User: I want to learn what makes a binder suit one surface of a single-stranded DNA-binding protein from a candidate division WOR-3 bacterium. The chain shown may be one domain of it. The surface is mostly strands, greasy in the middle with charged residues around it, and a loop near the start of the chain runs alongside. A 90-residue, three-helix minibinder covers it.
Target: MAELRFPNINLIILSGRLVEDGVVRYTPQGTAVCTVRFASDRNFKNAQGQWVKEPLFINLVLFREIAERSAGRLKKGTPLIVEGTLRSRTYESREGQRRTVYEIVVRRLHLLEKAEEETIYVPEEEEIVEEPALPGDVPGEEPNEEEEDLPF
Starting design: GRKLSFQDLEAVNHALQQGLAGIMEEAEEKGWTDEEATEAMIDFLEGFKEFVKNLEPESKNAATLKMALESNIDEMLEMAREQLEEIRSQ

This is the structural model for those sequences.
């Protein structure tokens, strides 16, 4: 009896991107359900001060209002933050094998702006590389207001 | 303050997870009761919440991740505090 109950917290936050389009389906009862594959490419500094990349692939499951509000915006490559709970499911494959899958049941989903900033170089001389005009650039207006990346 | 990139906030999220895992490992190694482990979890989360609150994000995406971290910590605290009440009511 050395084992006692530990704190029972099941909350996950991950950042990453979709690796496929999300498809919203409805149950016969009218409940919206969306399952979509998600890749988390996390970079962090380990105890030795080294940057480490740990890829993770996992399905996101969205129900009801979250699935409906996200419909049409869940495209392959979309960067996002997911907040949710981890669950496992066991099922039998078409070959008759038992398989366990882990999924995140989404509680909140934050769609992010595409990371155009990754093209910024940090040269020794430092330089802000001026972005060339976008193909089809609108001469009269700059569509990226950047106000979203500079909280003032 | 120093402004933090999205990647810096990802590292903060990783540190949160590592801290929680460390508490659970120590609780098992030292044979802590559920109450002791839960109290340690709450103490850690309260300190981590204050740390995150003071971070300055450099971009909209970084600010979004900071907000998500703060919300997640608050929910973890709510769950841990409810669990502590349940343990103490037994």
């Amino acid at each position: 009896m050395a084992e006692l109950r530990f704190p029972n917290i099941n909350l996950i936050i991950l950042s990453g991107r979709l690796v496929e389009d999300g498809v919203v389906r409805y149950t016969p009862q009218g409940t919206a359900v969306c399952t979509v594959r998600f890749a988390s490419d996390r970079n962090f500094k380990n105890a030795q001060g080294q940057w480490v990349k740990e890829p993770l692939f996992i399905n996101l499951v969205l129900f009801r209002e979250i699935a409906e509000r996200s419909a049409g915006r869940l495209k392959k490559g979309t960067p996002l933050i997911v907040e949710g709970t981890l669950r496992s499911r066991t099922y039998e494959s078409r070959e008759g094998q038992r398989r366990t899958v882990y999924e995140i049941v989404v509680r909140r989903l934050h769609l992010l702006e595409k990371a155009e900033e990754e093209t910024i170089y940090v040269p020794e001389e430092e330089e802000i590389v001026e972005e060339p005009a976008l193909p089809g650039d609108v001469p009269g207006e700059e569509p990226n207001e950047e106000e979203e990346d500079l909280p003032f | 303050g120093r402004k933090l990139s999205f990647q810096d906030l990802e590292a903060v999220n990783h540190a949160l997870q590592q801290g929680l895992a460390g508490i659970m490992e120590e609780a098992e190694e030292k044979g802590w009761t559920d109450e002791e482990a839960t109290e340690a979890m709450i103490d850690f989360l309260e300190g981590f919440k204050e740390f995150v609150k003071n971070l300055e994000p450099e971009s909209k995406n970084a600010a979004t991740l900071k907000m998500a971290l703060e919300s997640n910590i608050d929910e973890m605290l709510e769950m841990a505090r409810e669990q502590l009440e349940e343990i103490r009511s037994q």
What does the binder meet there?

Model: Every verdict on binding here rests on a computed estimate of the interface, and the structures are modelled too; nothing has been measured. In the model, helix 1 lies near the target's S15, I81 and W51, with F6 and E10 facing in. Helix 2 reaches the target's loop at R5 and P7. Helix 3 runs along the strands: L65 and L69 meet I13, M76 and M79 cover I9 and L11, and E75 forms salt bridges with R107 and R108.

User: Let's start on helix 1. E10 hydrogen-bonds to the target's S15, while E58, in a loop, has no steady target contact. Is predicted binding better after E10F and E58P together, or not?

Model: Not. It's predicted to be far worse, so the starting design remains the working design. The model can't place this complex with confidence, so there are no new contacts to read. Phenylalanine can't replace glutamate's hydrogen bond to S15, which may be part of the cost, but the two mutations aren't separated.

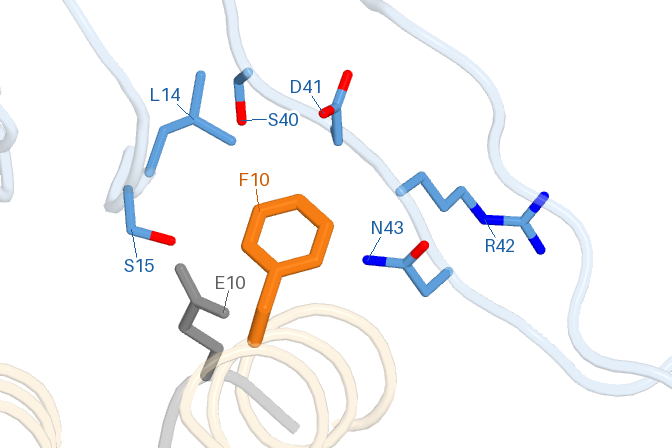
Close-up of E10F, with the target's S15, D41, R42 and N43 among the residues drawn; the old side chain is gray, the new one orange and the target's residues blue. Here and below, any dashes link polar atoms that lie close in one sampled model; a bond that most other predictions lack is treated as absent in the text.

User: A11 is the next residue along helix 1, and it has no steady contact with the target. How would you classify A11Q: affinity-enhancing, affinity-reducing or neutral?

Model: Neutral, as predicted, and the mutation isn't carried forward. Q11 only grazes the target's N43 and W51. A longer polar side chain can reach them, but such slight contact probably adds little.

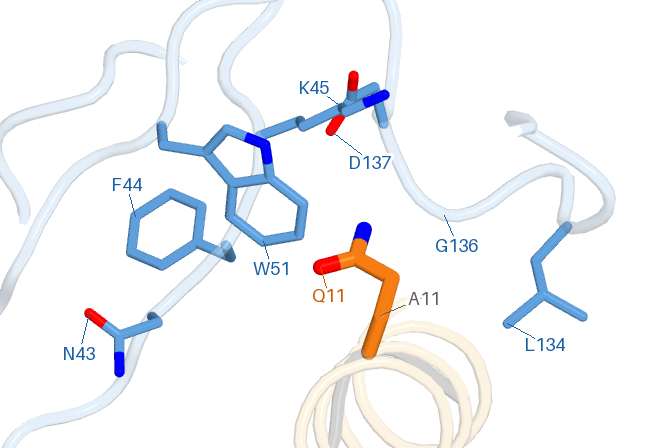
Close-up of A11Q beside the target's N43, F44 and W51.

User: N13, also on helix 1, uses its side chain to hydrogen-bond to the backbone of the target's I13. Does N13F help or hurt?

Model: It hurts, and the predicted loss is large. The working design keeps N13. Again the model offers no trustworthy placement, so F13 can't be assigned any contacts. The likely reason is that phenylalanine is bulky and its side chain can't make asparagine's hydrogen bond.

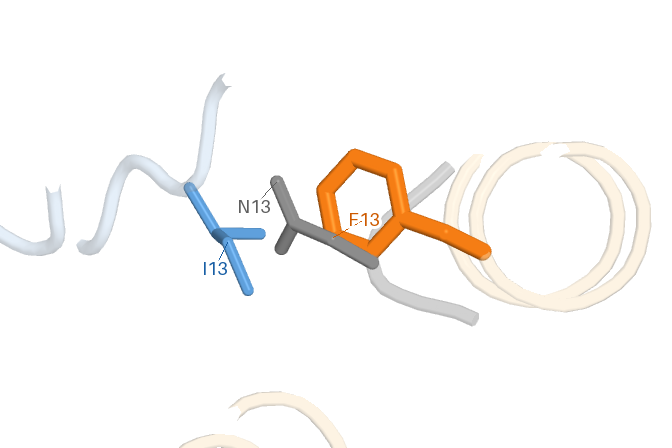
Close-up of N13F at the target's I13.

User: Over on helix 3, K60 lies against the target's E113 and forms a salt bridge with it. Does K60Y make the binder stick better to the target?

Model: No, predicted binding stays roughly where it was, and K60 stays. Y60 still rests on E113, but without the charge pairing. That suggests the salt bridge is worth little here, or that the tyrosine's contact makes up for it.

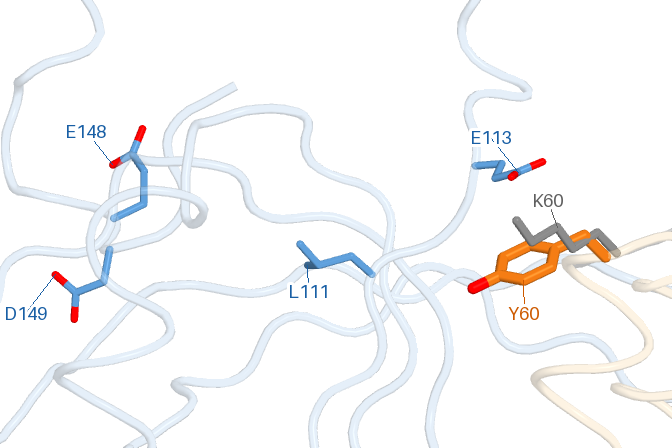
Close-up of K60Y near the target's E113.

User: N72, further along helix 3, sits against the target's I13. Would N72V help or hurt the interaction?

Model: Help, according to the prediction, and by a clear margin. N72V joins the working design. V72 now touches the target's L11 and I13, along with its E83. Not every change is favorable: the binder's E75 comes close to E83, which has the same charge, and A68 loses its contact with E83. The gain probably reflects valine being apolar, which suits L11 and I13 better than asparagine does.

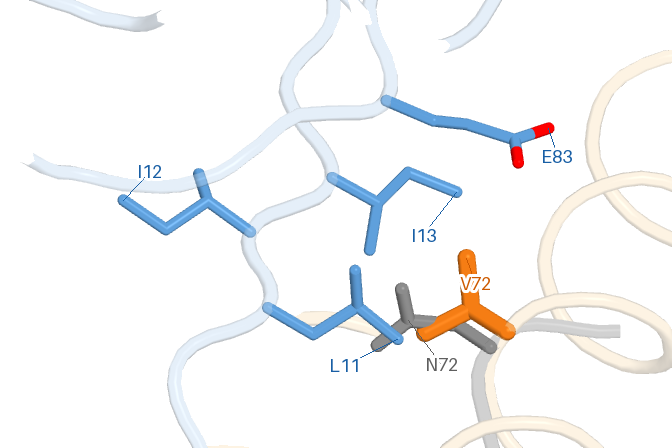
Close-up of N72V with the target's L11, I13 and E83.

User: Now a pair. A37, on helix 2, touches the target's F6. T64, on helix 3, touches I81, H110 and L112. Is predicted binding better after A37Y and T64W, or not?

Model: Not. It's expected to be far worse, and neither mutation is kept. Y37 reaches both F6 and P7, but W64 holds only L112 and gives up I81 and H110. The binder also shifts, and M41 loses P7. Tryptophan may simply be too large for the space threonine filled, though the pair can't show which mutation does the damage.

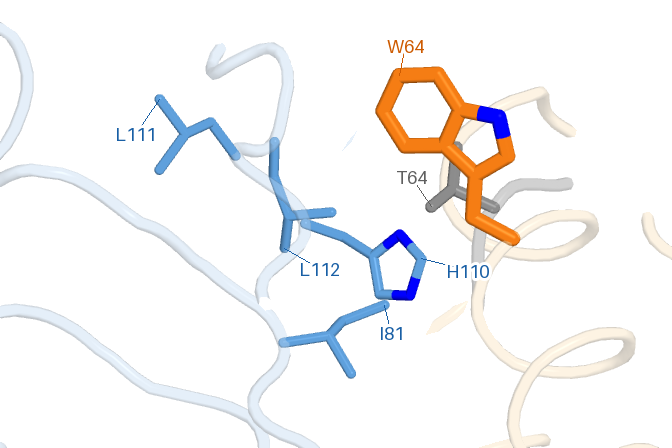
Close-up of T64W with the target's I81, H110 and L112.

User: Back to N13, with its side-chain hydrogen bond to the backbone of the target's I13. This time L69, the helix 3 leucine that rests on the same I13, changes too. Classify N13L with L69G: affinity-enhancing, affinity-reducing or neutral?

Model: Affinity-reducing, by a large predicted margin, so both original residues stay. The binder moves, and L13 and G69 each just brush I13. Leucine can't make the asparagine's hydrogen bond, and glycine has no side chain to cover I13. The two effects are mixed here, but N13F was also predicted to be far worse on its own, so position 13 looks demanding.

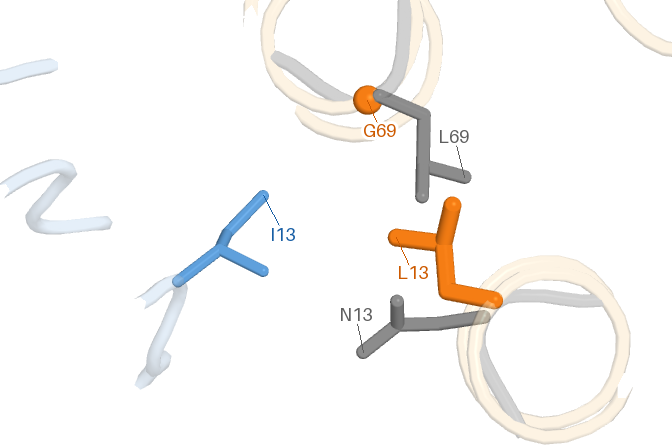
Close-up of N13L and L69G around the target's I13.

User: Another pair, both on helix 1. E10 has its hydrogen bond to the target's S15, and M24 sits against the target's F6. Does E10A with M24F help or hurt?

Model: It hurts, with a large predicted drop, and the working design is unchanged. A10 has no steady contact, while F24 still meets F6. The binder shifts as well: N13 loses its bond to the backbone of I13, T64 loses I81 and M76 loses L11, though M41 gains F6. Alanine can't hydrogen-bond to S15 through its side chain, which may contribute, but the share due to M24F is unknown.

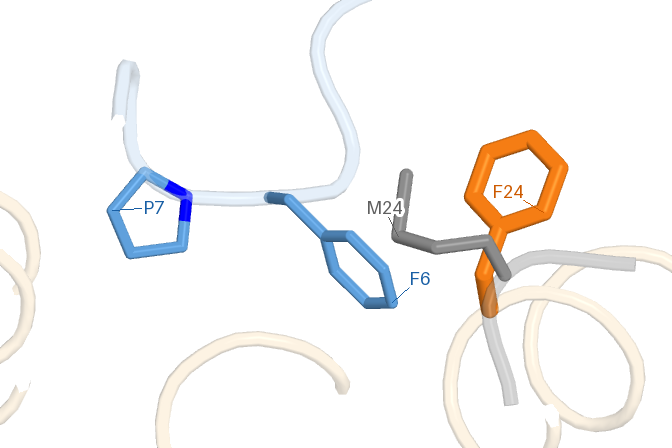
Close-up of M24F against the target's F6 and P7.

User: What about the binder's own F6, near the start of helix 1? It fills a spot between the target's S15, I81 and L112. Does F6V make the binder stick better?

Model: No, it is predicted to make binding much worse, so F6 stays. V6 has no steady contact with the target. The binder shifts and picks up others: Q7 and E10 both reach N43, and L65 reaches I13. Those don't appear to compensate. Valine is probably too small to fill the place of an aromatic ring.

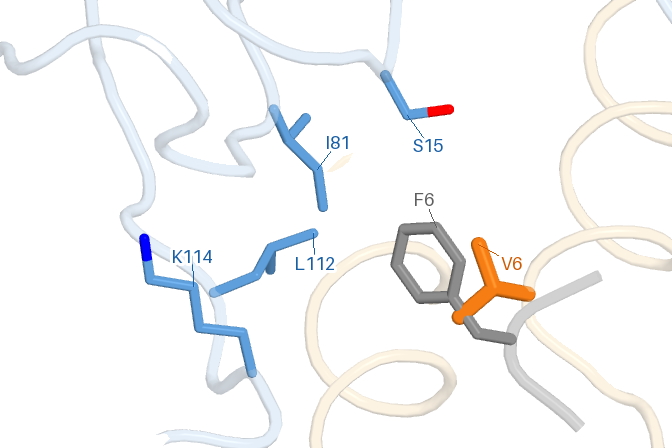
Close-up of F6V at the target's S15, I81 and L112.

User: Next, H14W comes together with V72N, which undoes the earlier change. H14, on helix 1, has no steady contact, and V72 touches the target's L11, I13 and E83. Would the pair help or hurt the interaction?

Model: Hurt, according to the prediction, plainly though not drastically. V72 is retained, and so is H14. W14 does find the target's R42 and F44, but N72 is left with only I13. Since N72V was predicted to help on its own, losing the valine's apolar contact is a likely part of the cost. What H14W does by itself remains open.

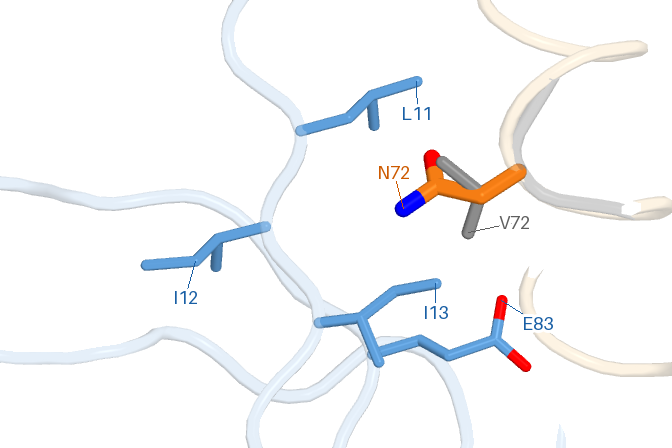
Close-up of V72N with the target's L11, I13 and E83.

User: D8, on helix 1, has no steady target contact, while S71, on helix 3, hydrogen-bonds to the target's R108. Is predicted binding better after D8E and S71R, or not?

Model: Better, yes, by a clear predicted margin. Both mutations enter the working design. E8 now lies against the target's W51. R71 forms a salt bridge with the target's E83 while also resting on R108, which carries the same charge as it does. Elsewhere, Q7 touches N43 and W51, and E10 hydrogen-bonds to N43. The attraction between R71 and E83 may outweigh the repulsion from R108, but the pair doesn't reveal how much each mutation contributes.

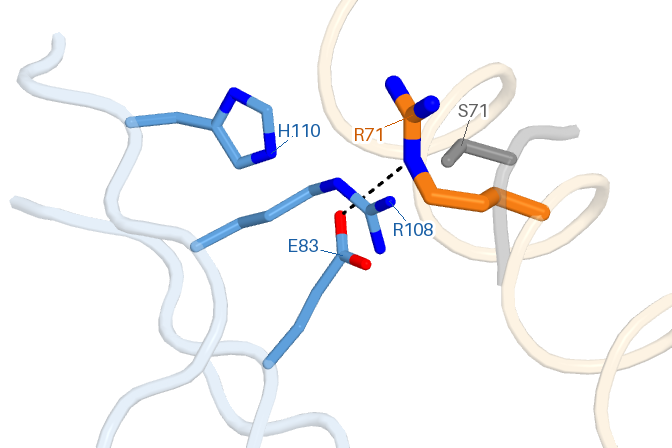
Close-up of S71R between the target's E83 and R108.

User: Q83, toward the end of helix 3, sits against the target's P7, and its side chain hydrogen-bonds to the backbone of N8. How would you classify Q83K?

Model: Neutral, as predicted, so Q83 stays. K83 still covers P7 but loses the bond to N8, and N61 loses its contact with E113. Those losses would suggest a penalty, yet none is predicted. Perhaps the bond to N8 contributes little.

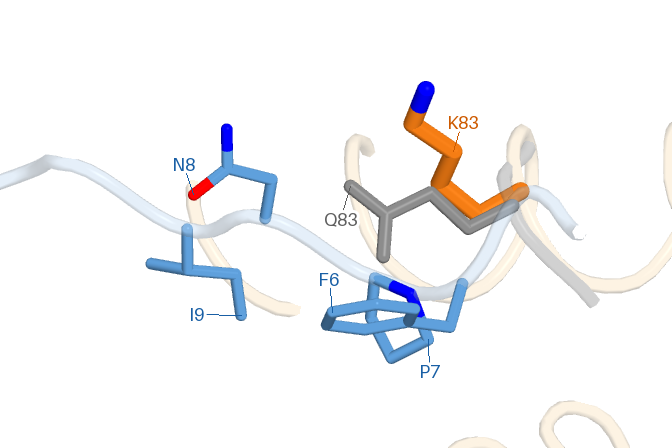
Close-up of Q83K near the target's P7 and N8.

User: On helix 2, T38 touches the target's P7. Does T38V help or hurt?

Model: It helps, by a clear predicted margin, and V38 becomes part of the working design. V38 touches both F6 and P7 of the target. Around it, M24 meets P7, D34 hydrogen-bonds to the backbone of F6, and I87 reaches F6. In exchange, L65 loses I13, A68 loses E83 and Q83 loses P7. Valine is about threonine's size but lacks its hydroxyl, so it probably suits this greasy part of the loop better.

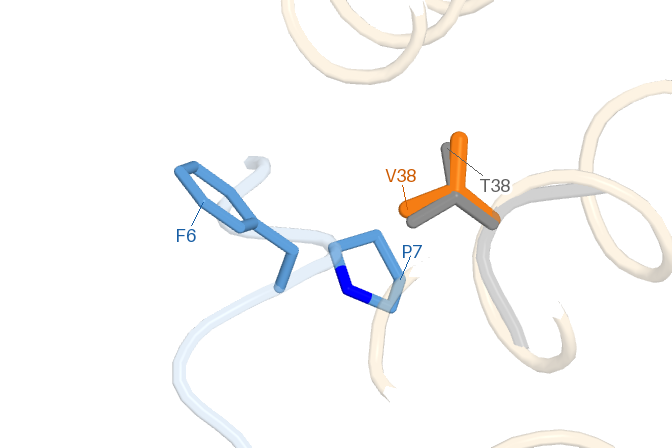
Close-up of T38V against the target's F6 and P7.

User: N61, near the start of helix 3, touches the target's L112 and E113, and its side chain hydrogen-bonds to the backbone of E113. Does N61L make the binder stick better?

Model: No, it is predicted to make binding worse, so N61 stays. L61 keeps L112 but loses both the contact and the hydrogen bond at E113, and T64 loses L112 too. The likely reason is that leucine can't make that bond, and its extra grease doesn't make up for it.

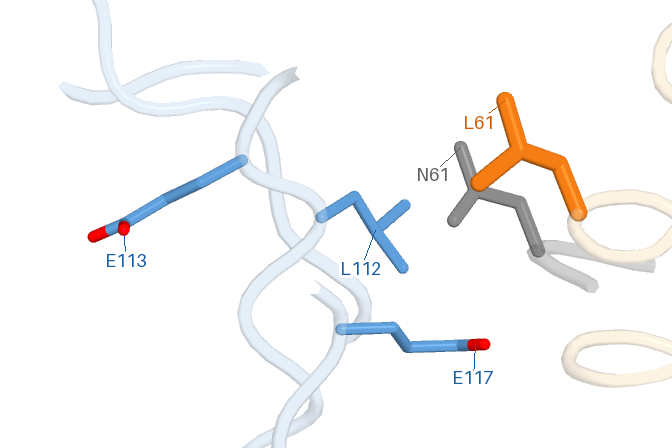
Close-up of N61L near the target's L112 and E113.

User: F51, on helix 2, has no steady contact with the target. Would F51Y help or hurt the interaction?

Model: Neither, really, according to the prediction, and F51 stays. Y51 has no steady target contact either, which fits a result that hardly moves.

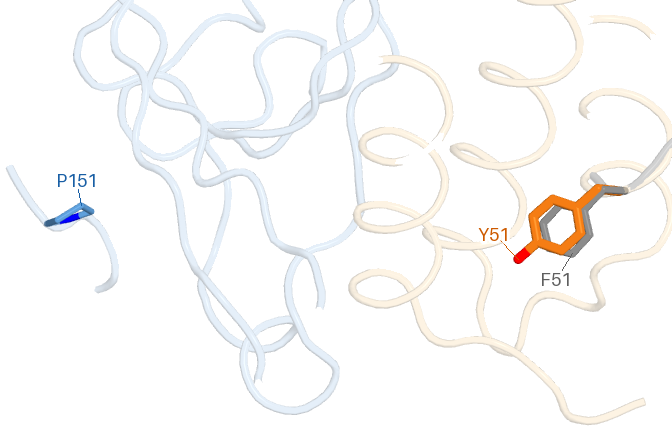
Close-up of F51Y, with the target's P151 drawn.

User: So which design comes out best?

Model: The working design as it now stands, carrying D8E, T38V, S71R and N72V. It is predicted to bind far better than the starting design, though whether it binds in reality is unknown.
Final design: GRKLSFQELEAVNHALQQGLAGIMEEAEEKGWTDEEAVEAMIDFLEGFKEFVKNLEPESKNAATLKMALERVIDEMLEMAREQLEEIRSQ

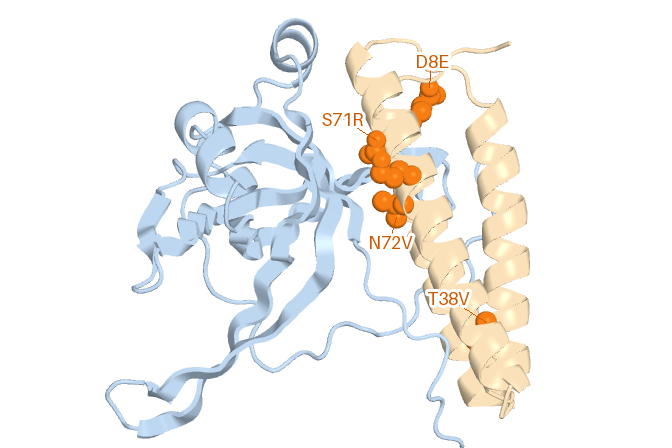
The whole final complex, with the target in pale blue, the binder in pale orange and the side chains that differ from the start as orange spheres.

User: What does this target want from a binder, then?

Model: The predictions favor a greasy core with a few well-placed polar groups. On helix 1, keep a large aromatic at position 6 for S15, I81 and L112, since valine loses them. Keep asparagine at 13, because both replacements tried there came with large predicted losses, one of them on its own. Glutamate at 10 looks worth keeping for S15, though it was only ever changed alongside another residue.

On helix 3, an apolar side chain at 72 suits L11 and I13, and asparagine at 61 suits the backbone of E113. Leucine at 69 and threonine at 64 are sensible to keep, but their replacements were tested only in pairs. Arginine at 71 can pair with E83, and its benefit is likewise tied to D8E. Positions 60 and 83 tolerated the one change each was given.

On helix 2, valine at 38 suits the loop at F6 and P7.

What to avoid is swapping a buried polar partner for grease, shrinking a side chain that fills the core, or counting on new contacts at the rim to repay losses in the middle.